Mutations in a nanobody directed against a DUF4105 domain-containing protein

The target was a DUF4105 domain-containing protein from Pseudomonadota.

Target sequence: MMLKRLLLTFLIAPMMLWANAAHASVTITFYSHELGSQFPHAFATLKGKVDSTGESVDTNVGFTATSTGPSILFGWVQGEISHAKPKYIASSNPHFTYELTDAEYRAVMAVTEKWRNKKQKSYNLNTANCVHFIAEVATAAGLRINSKSKFFKKPTSFLKEVTTLSRERLASGRILFKG

Starting nanobody (numbered sequentially along the chain): QVQLVESGGGPVEAGGSLRLSCAASGRTSSPLFMAWFRQAPGKEREFLSVLNLLSGKPSIADSVKGRFTMSRDPAKITVYLQMNGLKPEDTAVYYCAAIKRISPLLVDDDEDYDDWGQGTQVTVSS

A model of the two together, with the target as the first chain:
Amino acid sequence: MMLKRLLLTFLIAPMMLWANAAHASVTITFYSHELGSQFPHAFATLKGKVDSTGESVDTNVGFTATSTGPSILFGWVQGEISHAKPKYIASSNPHFTYELTDAEYRAVMAVTEKWRNKKQKSYNLNTANCVHFIAEVATAAGLRINSKSKFFKKPTSFLKEVTTLSRERLASGRILFKG
Amino acid sequence: QVQLVESGGGPVEAGGSLRLSCAASGRTSSPLFMAWFRQAPGKEREFLSVLNLLSGKPSIADSVKGRFTMSRDPAKITVYLQMNGLKPEDTAVYYCAAIKRISPLLVDDDEDYDDWGQGTQVTVSS
Repeated sequence: MMLKRLLLTFLIAPMMLWANAAHASVTITFYSHELGSQFPHAFATLKGKVDSTGESVDTNVGFTATSTGPSILFGWVQGEISHAKPKYIASSNPHFTYELTDAEYRAVMAVTEKWRNKKQKSYNLNTANCVHFIAEVATAAGLRINSKSKFFKKPTSFLKEVTTLSRERLASGRILFKG
Repeated sequence: QVQLVESGGGPVEAGGSLRLSCAASGRTSSPLFMAWFRQAPGKEREFLSVLNLLSGKPSIADSVKGRFTMSRDPAKITVYLQMNGLKPEDTAVYYCAAIKRISPLLVDDDEDYDDWGQGTQVTVSS
């Protein structure tokens, strides 16, 4: 009796762990970072393997301004795709992890390349900031966003809103982690 | 790039005071953050303070809180470190640094700073 329950428990646990590792789909995790006097930030990590090609993915993407000083408050400045260091990610607030199809992964990377290839002065605090980039990434992943959100300067609030709007899809079998 | 020049270092007796200055120059806009670090011989570089140049609000490391204060000249891109109650363990090279990006970065992590001054020596005798 006890041995049969232990076997069932061990079989379920290994299957879940092996399914995640053996599947090796690309997963996306959305983060916010709103600490101290620093500029608030929203970004995402992408980890796993592309199902169709076996390509390994371990990266993160966000959109930030490279110019400093008062001009960032009043207009367009140079923007860039950014990569957070491990220490920055470790101090960030994770919202959820979501399993991507290959098509969704390619769409996310297409959005990333679109923003990378924008002409000079591609960052605007009001219309083209890190949250606008993440909103397009979330849309490419098949998640729901509010295009009229009041949170386009509030990364944590925006990602909580995405979580709420996408609840049905996040409650499916595709959610690997909720923050 | 922002060019940074520190000044105001030198010898001082224990209990004394110094004011370090860092002038930012070049043809570019002002940085968003300017910070002070120090490095004693054989030790890792230590964060001391950072100033948000938009808000004017400083953050001071706990190790020097109450003794060190950071401020700026609102008329130019110059920041100051006022150091009071100096101790022999404050002996170090003091560096000014500025940030090239606004995110993702940690303002107390020296690896996130792109522009650095040459440093100024502070030597506190007993």

Nothing here was measured: all structures and effects on binding are computed predictions.

(1) The first candidate combined S30G in CDR1 with D112Y in CDR3. The backbone of S30 had hydrogen-bonded to target T68, and D112 had formed a salt bridge with target K85. With these mutations, the nanobody was predicted to be a looser partner, and the starting design remained the template. G30 kept the backbone bond, whereas Y112 merely lay against K85. The lost charge pair was a plausible cause, although the two mutations were not separated.

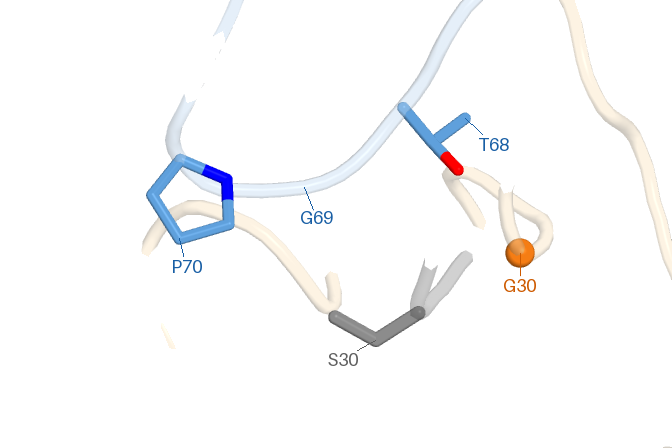
S30G near target T68, G69 and P70, with the old side chain in gray, the new one in orange and target residues in blue. The close-ups each come from a single predicted structure, whose polar contacts are dashed; the text goes by what most predictions agree on, which may be fewer bonds.

(2) I102M altered a CDR3 residue that had packed against target F39, A65 and I72. It improved predicted binding, and this candidate became the template. M102 retained F39 and A65 and reached target Y123 in place of I72. In CDR2, N52 gained contact with target F39 and S59 bonded to target S37. The longer, unbranched methionine probably fitted this largely nonpolar patch more easily.

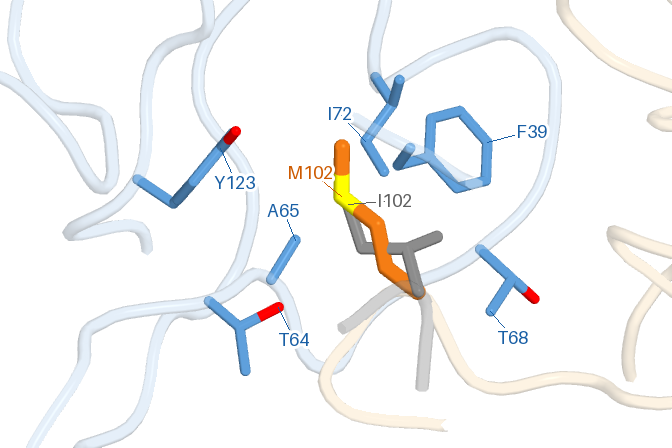
I102M among target F39, A65, I72 and Y123.

(3) D112S replaced the CDR3 aspartate paired with target K85. The predicted outcome was a loss of affinity, so the template was kept. S112 made no lasting target contact, and binder N52 lost its contacts with target S37 and F39. A short, neutral side chain presumably could not substitute for a carboxylate beside the lysine.

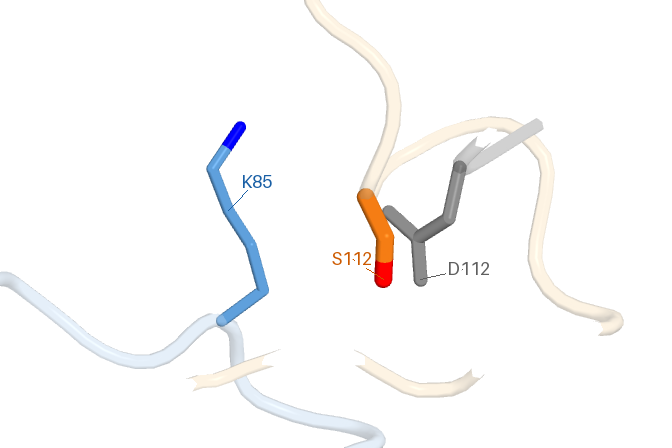
D112S beside target K85.

(4) S30G was paired with P104D in CDR3. In the template, S30 had only grazed target T68 and G69, while P104 had rested against target S82, A84 and Y88. With both mutations in place, the modelled binding was weaker than the template's, and neither was retained. G30 grazed only G69. D104 hydrogen-bonded to S82 and still touched A84, but lost Y88. That bond may not have repaid the cost of partly burying a charge and giving up a rigid ring against the tyrosine, though the glycine could also have contributed.

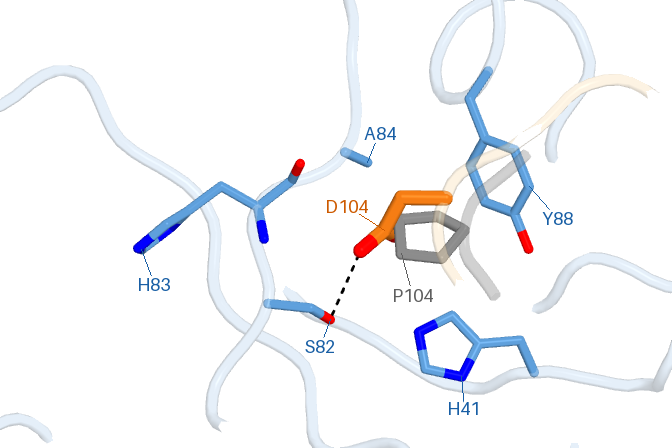
P104D near target S82, A84 and Y88.

(5) This candidate carried L32F in CDR1, V50P in CDR2 and L106Y in CDR3. L32 had contacted target F39, V50 had lain at the edge of target S37, and L106 had packed against the target's helical K87 and Y88. The predicted effect on binding was strongly negative, and the template stood. The complex could not be modelled reliably, so contacts offered no explanation. Proline might have distorted the strand leading into CDR2, but no single mutation could be blamed.

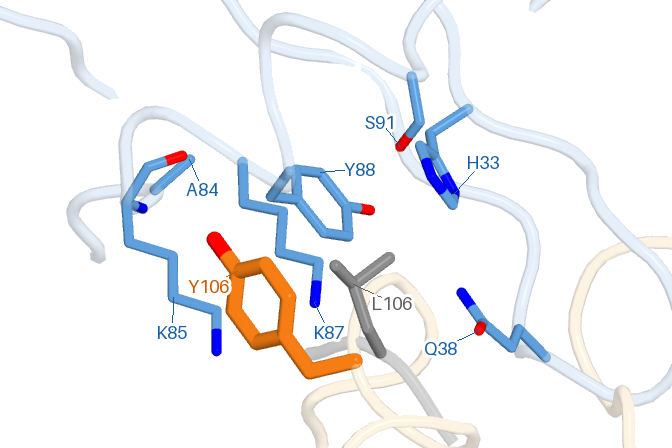
L106Y, overlaid on the template's pose, near target K87, Y88 and S91.

(6) D112Q changed the salt-bridge partner of target K85 to an amide. Carrying it, the nanobody was expected to be a much looser partner, and it was dropped. Q112 scarcely reached K85, and binder N52 again lost target S37 and F39. Every neutral replacement tried at 112 had accompanied a decline, suggesting that the negative charge mattered. The contacts did not explain why glutamine cost more than serine.

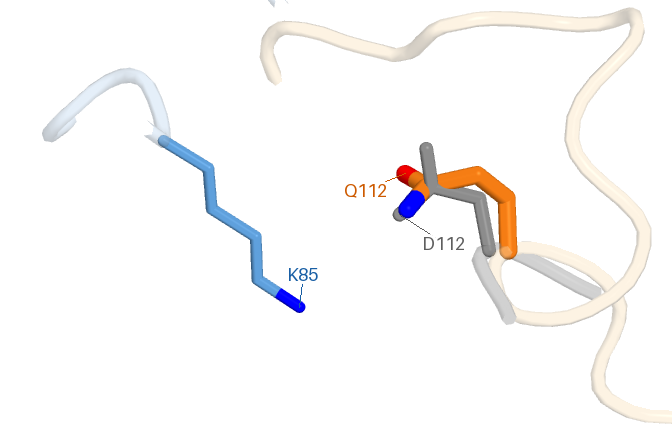
D112Q beside target K85.

(7) V50L enlarged a CDR2 residue that had only brushed target S37. It greatly worsened predicted binding, leaving the template unchanged. L50 packed against target Q38, and binder K57 and S59 formed hydrogen bonds to that residue. However, binder N52 and K57 lost interactions with S37, and binder L32 lost target F39. The extra bulk apparently shifted the fit around this target loop, at a cost the new contacts did not cover.

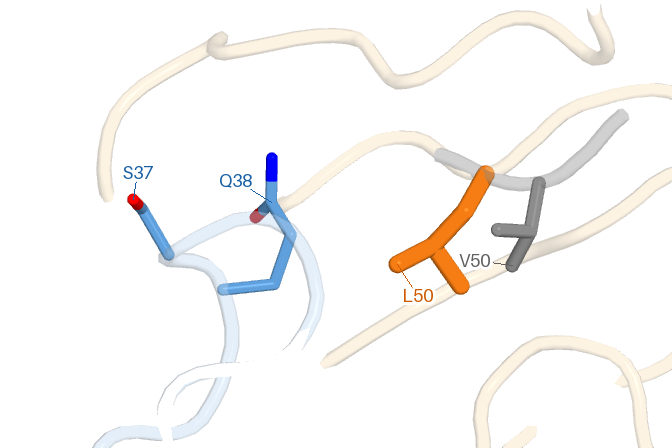
V50L next to target S37 and Q38.

(8) L54Q replaced a CDR2 leucine that had nestled against target F39, I72 and L73. A large loss of affinity was predicted, and the mutation was discarded. Q54 kept F39 and bonded to the backbone of target G69, but gave up I72 and L73. A polar amide was probably a poor match for these hydrophobic side chains.

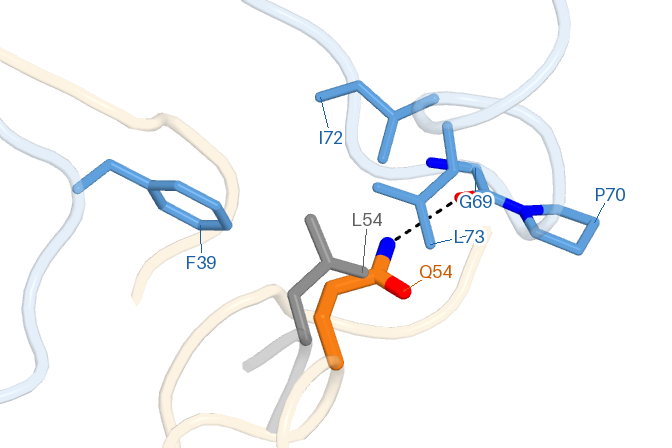
L54Q among target F39, G69, I72 and L73.

(9) F33Y in CDR1, P58L in CDR2 and S103A in CDR3 were introduced together. F33 had packed against target Q38 and F39, and P58 had skimmed target S37. S103 had touched target H41 and bonded through its backbone to target T64. With all three in place, the target was predicted to be engaged better than by the template, and all were carried forward. Y33 preserved the packing and added a hydrogen bond to the F39 backbone, while L58 and A103 reproduced the earlier contacts. The tyrosine hydroxyl offered the simplest explanation, but it was not tested alone.

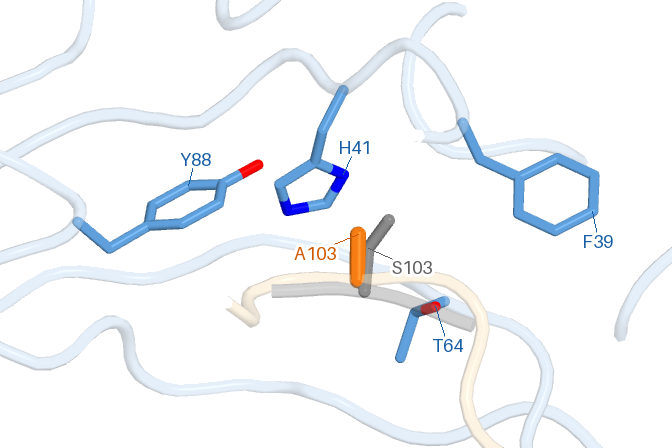
S103A near target F39, H41, T64 and Y88.

(10) L105F and L106R altered adjacent CDR3 residues. The backbone of L105 had bonded to target Q38, and L106 had lain against target K87 and Y88. The computed effect on binding was strongly negative, so the template remained candidate 9. F105 added packing against Q38, and R106 added a bond to the K87 backbone. However, binder V107 lost its backbone bond to Q38, and binder D109 lost a salt bridge with K87. Greater bulk, or a positive charge beside the lysine, may have displaced this stretch of CDR3.

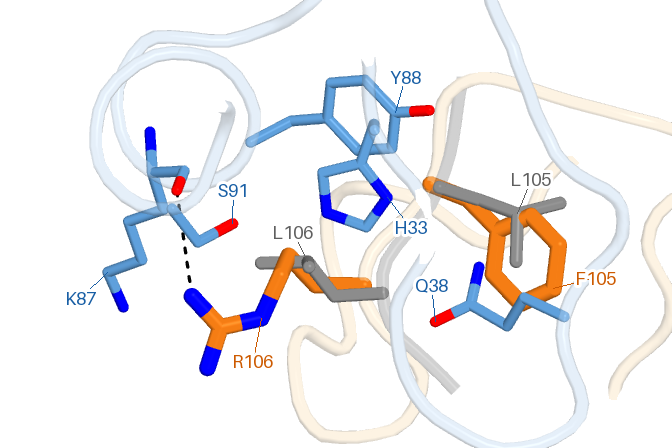
L106R and L105F near target Q38, K87 and Y88.

(11) The next candidate combined L32E in CDR1 with P104L and L105D in CDR3. L32 had contacted target F39 and T68, P104 had contacted target S82, A84 and Y88, and L105 had made a backbone bond to target Q38. The resulting nanobody was predicted to bind far more loosely and was set aside. No dependable model of the complex emerged. Two carboxylates in place of leucines, or the loss of the proline's rigidity, could have been responsible.

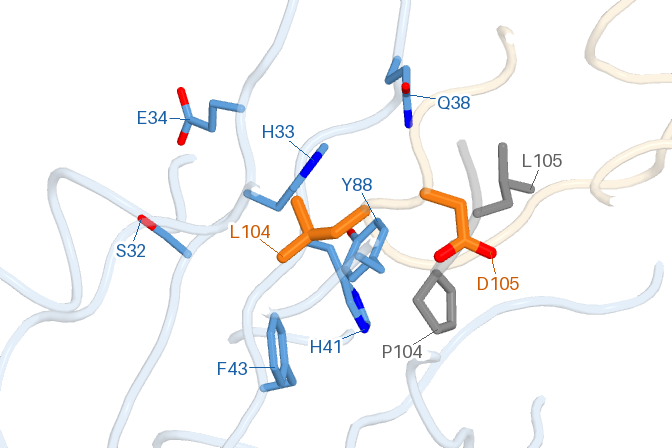
P104L and L105D, overlaid on the template's pose, near target H33, Q38, H41 and Y88.

(12) L54T and L58Y in CDR2 were joined by R101S in CDR3. L54 had packed against target F39, I72 and L73, whereas L58 and R101 had made only marginal contact with target S37 and A65, respectively. The combination sharply worsened predicted binding and was not adopted. T54 lost I72, while Y58 and S101 stayed peripheral. Binder Y33 no longer packed against F39, and binder A103 lost target H41 and T64. As with L54Q, reduced hydrophobic contact at 54 was a likely contributor, although the other mutations were not excluded.

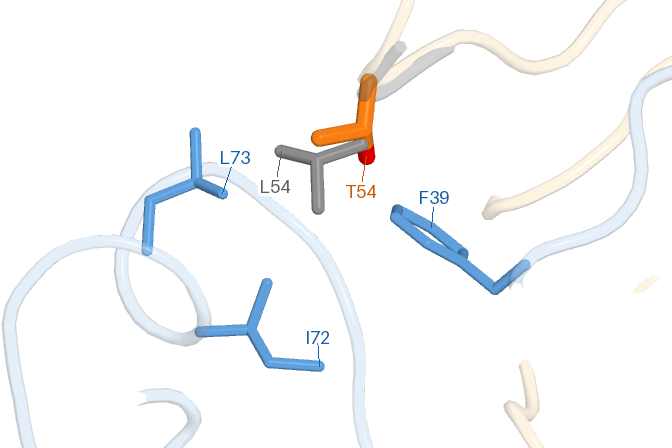
L54T facing target F39, I72 and L73.

(13) N52E replaced a CDR2 asparagine that had bonded to the backbone of target S37 and packed against S37 and F39. The predicted outcome was a large loss of affinity, and the template was retained. E52 kept only the F39 contact. Glutamate is longer and, unlike asparagine, has no side-chain hydrogen-bond donor when charged, which may have made it unsuitable against this loop's backbone.

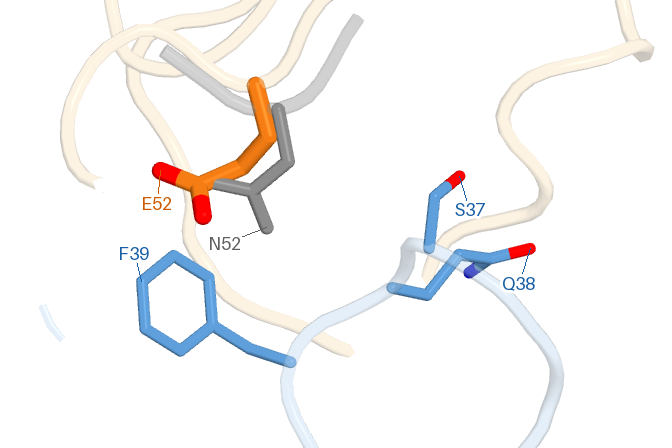
N52E next to target S37, Q38 and F39.

(14) L32F in CDR1 was combined with L105I in CDR3. L32 had touched target F39 and T68, and L105 had bonded to target Q38 through its backbone. With both in place, modelled binding was stronger than the template's, and this candidate replaced it. F32 kept its predecessor's contacts and extended across target A65, T66, S67 and I72, while I105 kept the backbone bond. The aromatic ring probably covered this surface more fully, though its contribution was not isolated. Its presence here suggested that the decline of candidate 5 owed more to V50P or L106Y.

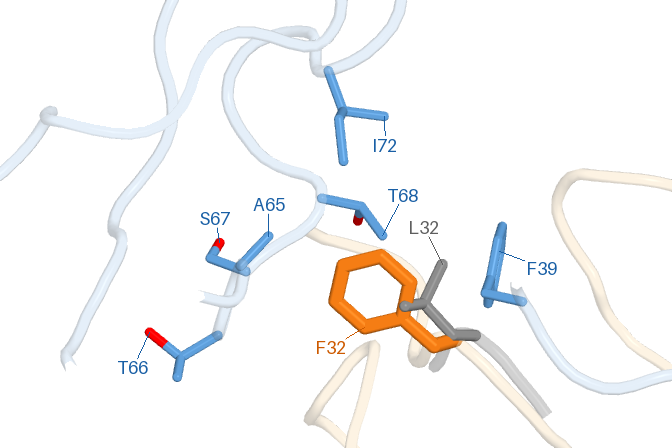
L32F among target F39, A65, T66, S67, T68 and I72.

(15) A103S and V107A both lay in CDR3. A103 had touched target H41 and V107 had packed against target Q38, and their backbones had bonded to target T64 and Q38, respectively. The predicted effect on binding was about neutral, and the template was kept. S103 and A107 preserved all these contacts, probably because backbone bonds depend little on the side chain. This also hinted that S103A had not driven the gain in candidate 9.

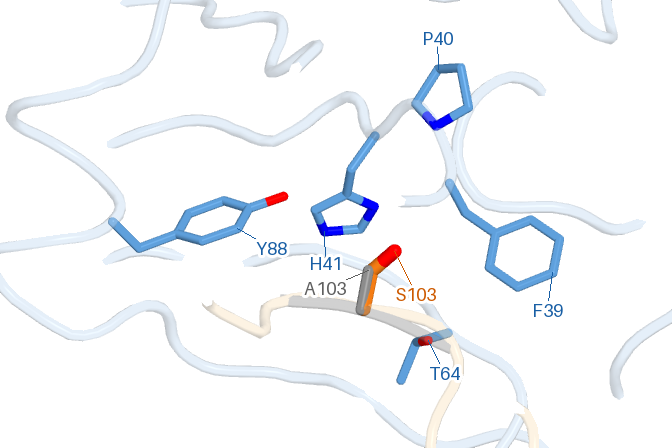
A103S near target F39, H41, T64 and Y88.

The best design overall was candidate 14, carrying L32F, F33Y, P58L, I102M, S103A and L105I. Its interface was modelled with confidence, and its predicted binding was far better than that of the starting nanobody.

Final sequence: QVQLVESGGGPVEAGGSLRLSCAASGRTSSPFYMAWFRQAPGKEREFLSVLNLLSGKLSIADSVKGRFTMSRDPAKITVYLQMNGLKPEDTAVYYCAAIKRMAPILVDDDEDYDDWGQGTQVTVSS

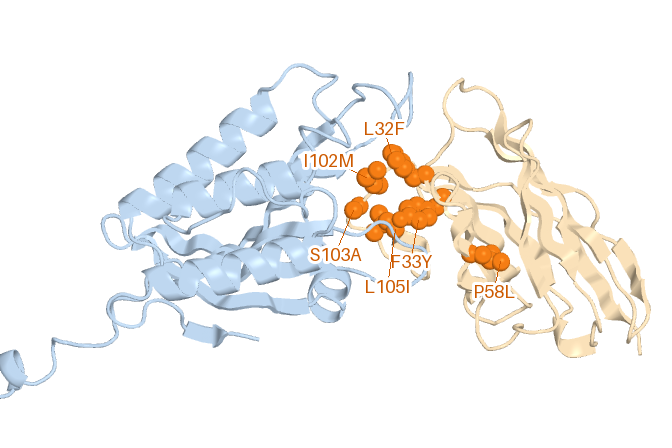
The final complex, with the target in pale blue, the nanobody in pale orange and the side chains that differ from the start as orange spheres.

Overall, the predictions favored hydrophobic coverage of the target surface around F39, A65, I72 and L73, supplied by binder F32, L54 and M102. At the target's S37–F39 loop, they favored hydrogen bonding from binder Y33, N52 and S59, with a compact valine at 50. In CDR3, binder P104 and L106 packed against target Y88, while acidic D112 and D109 paired with target K85 and K87. Binder positions 103, 105 and 107 bonded through their backbones and tolerated the conservative changes tried. The predictions argued against neutralizing binder position 112, making 54 polar, enlarging 50 or placing glutamate at 52. Less certainly, because they were tried only in combinations, they also disfavored charged residues at binder positions 32 and 104–106.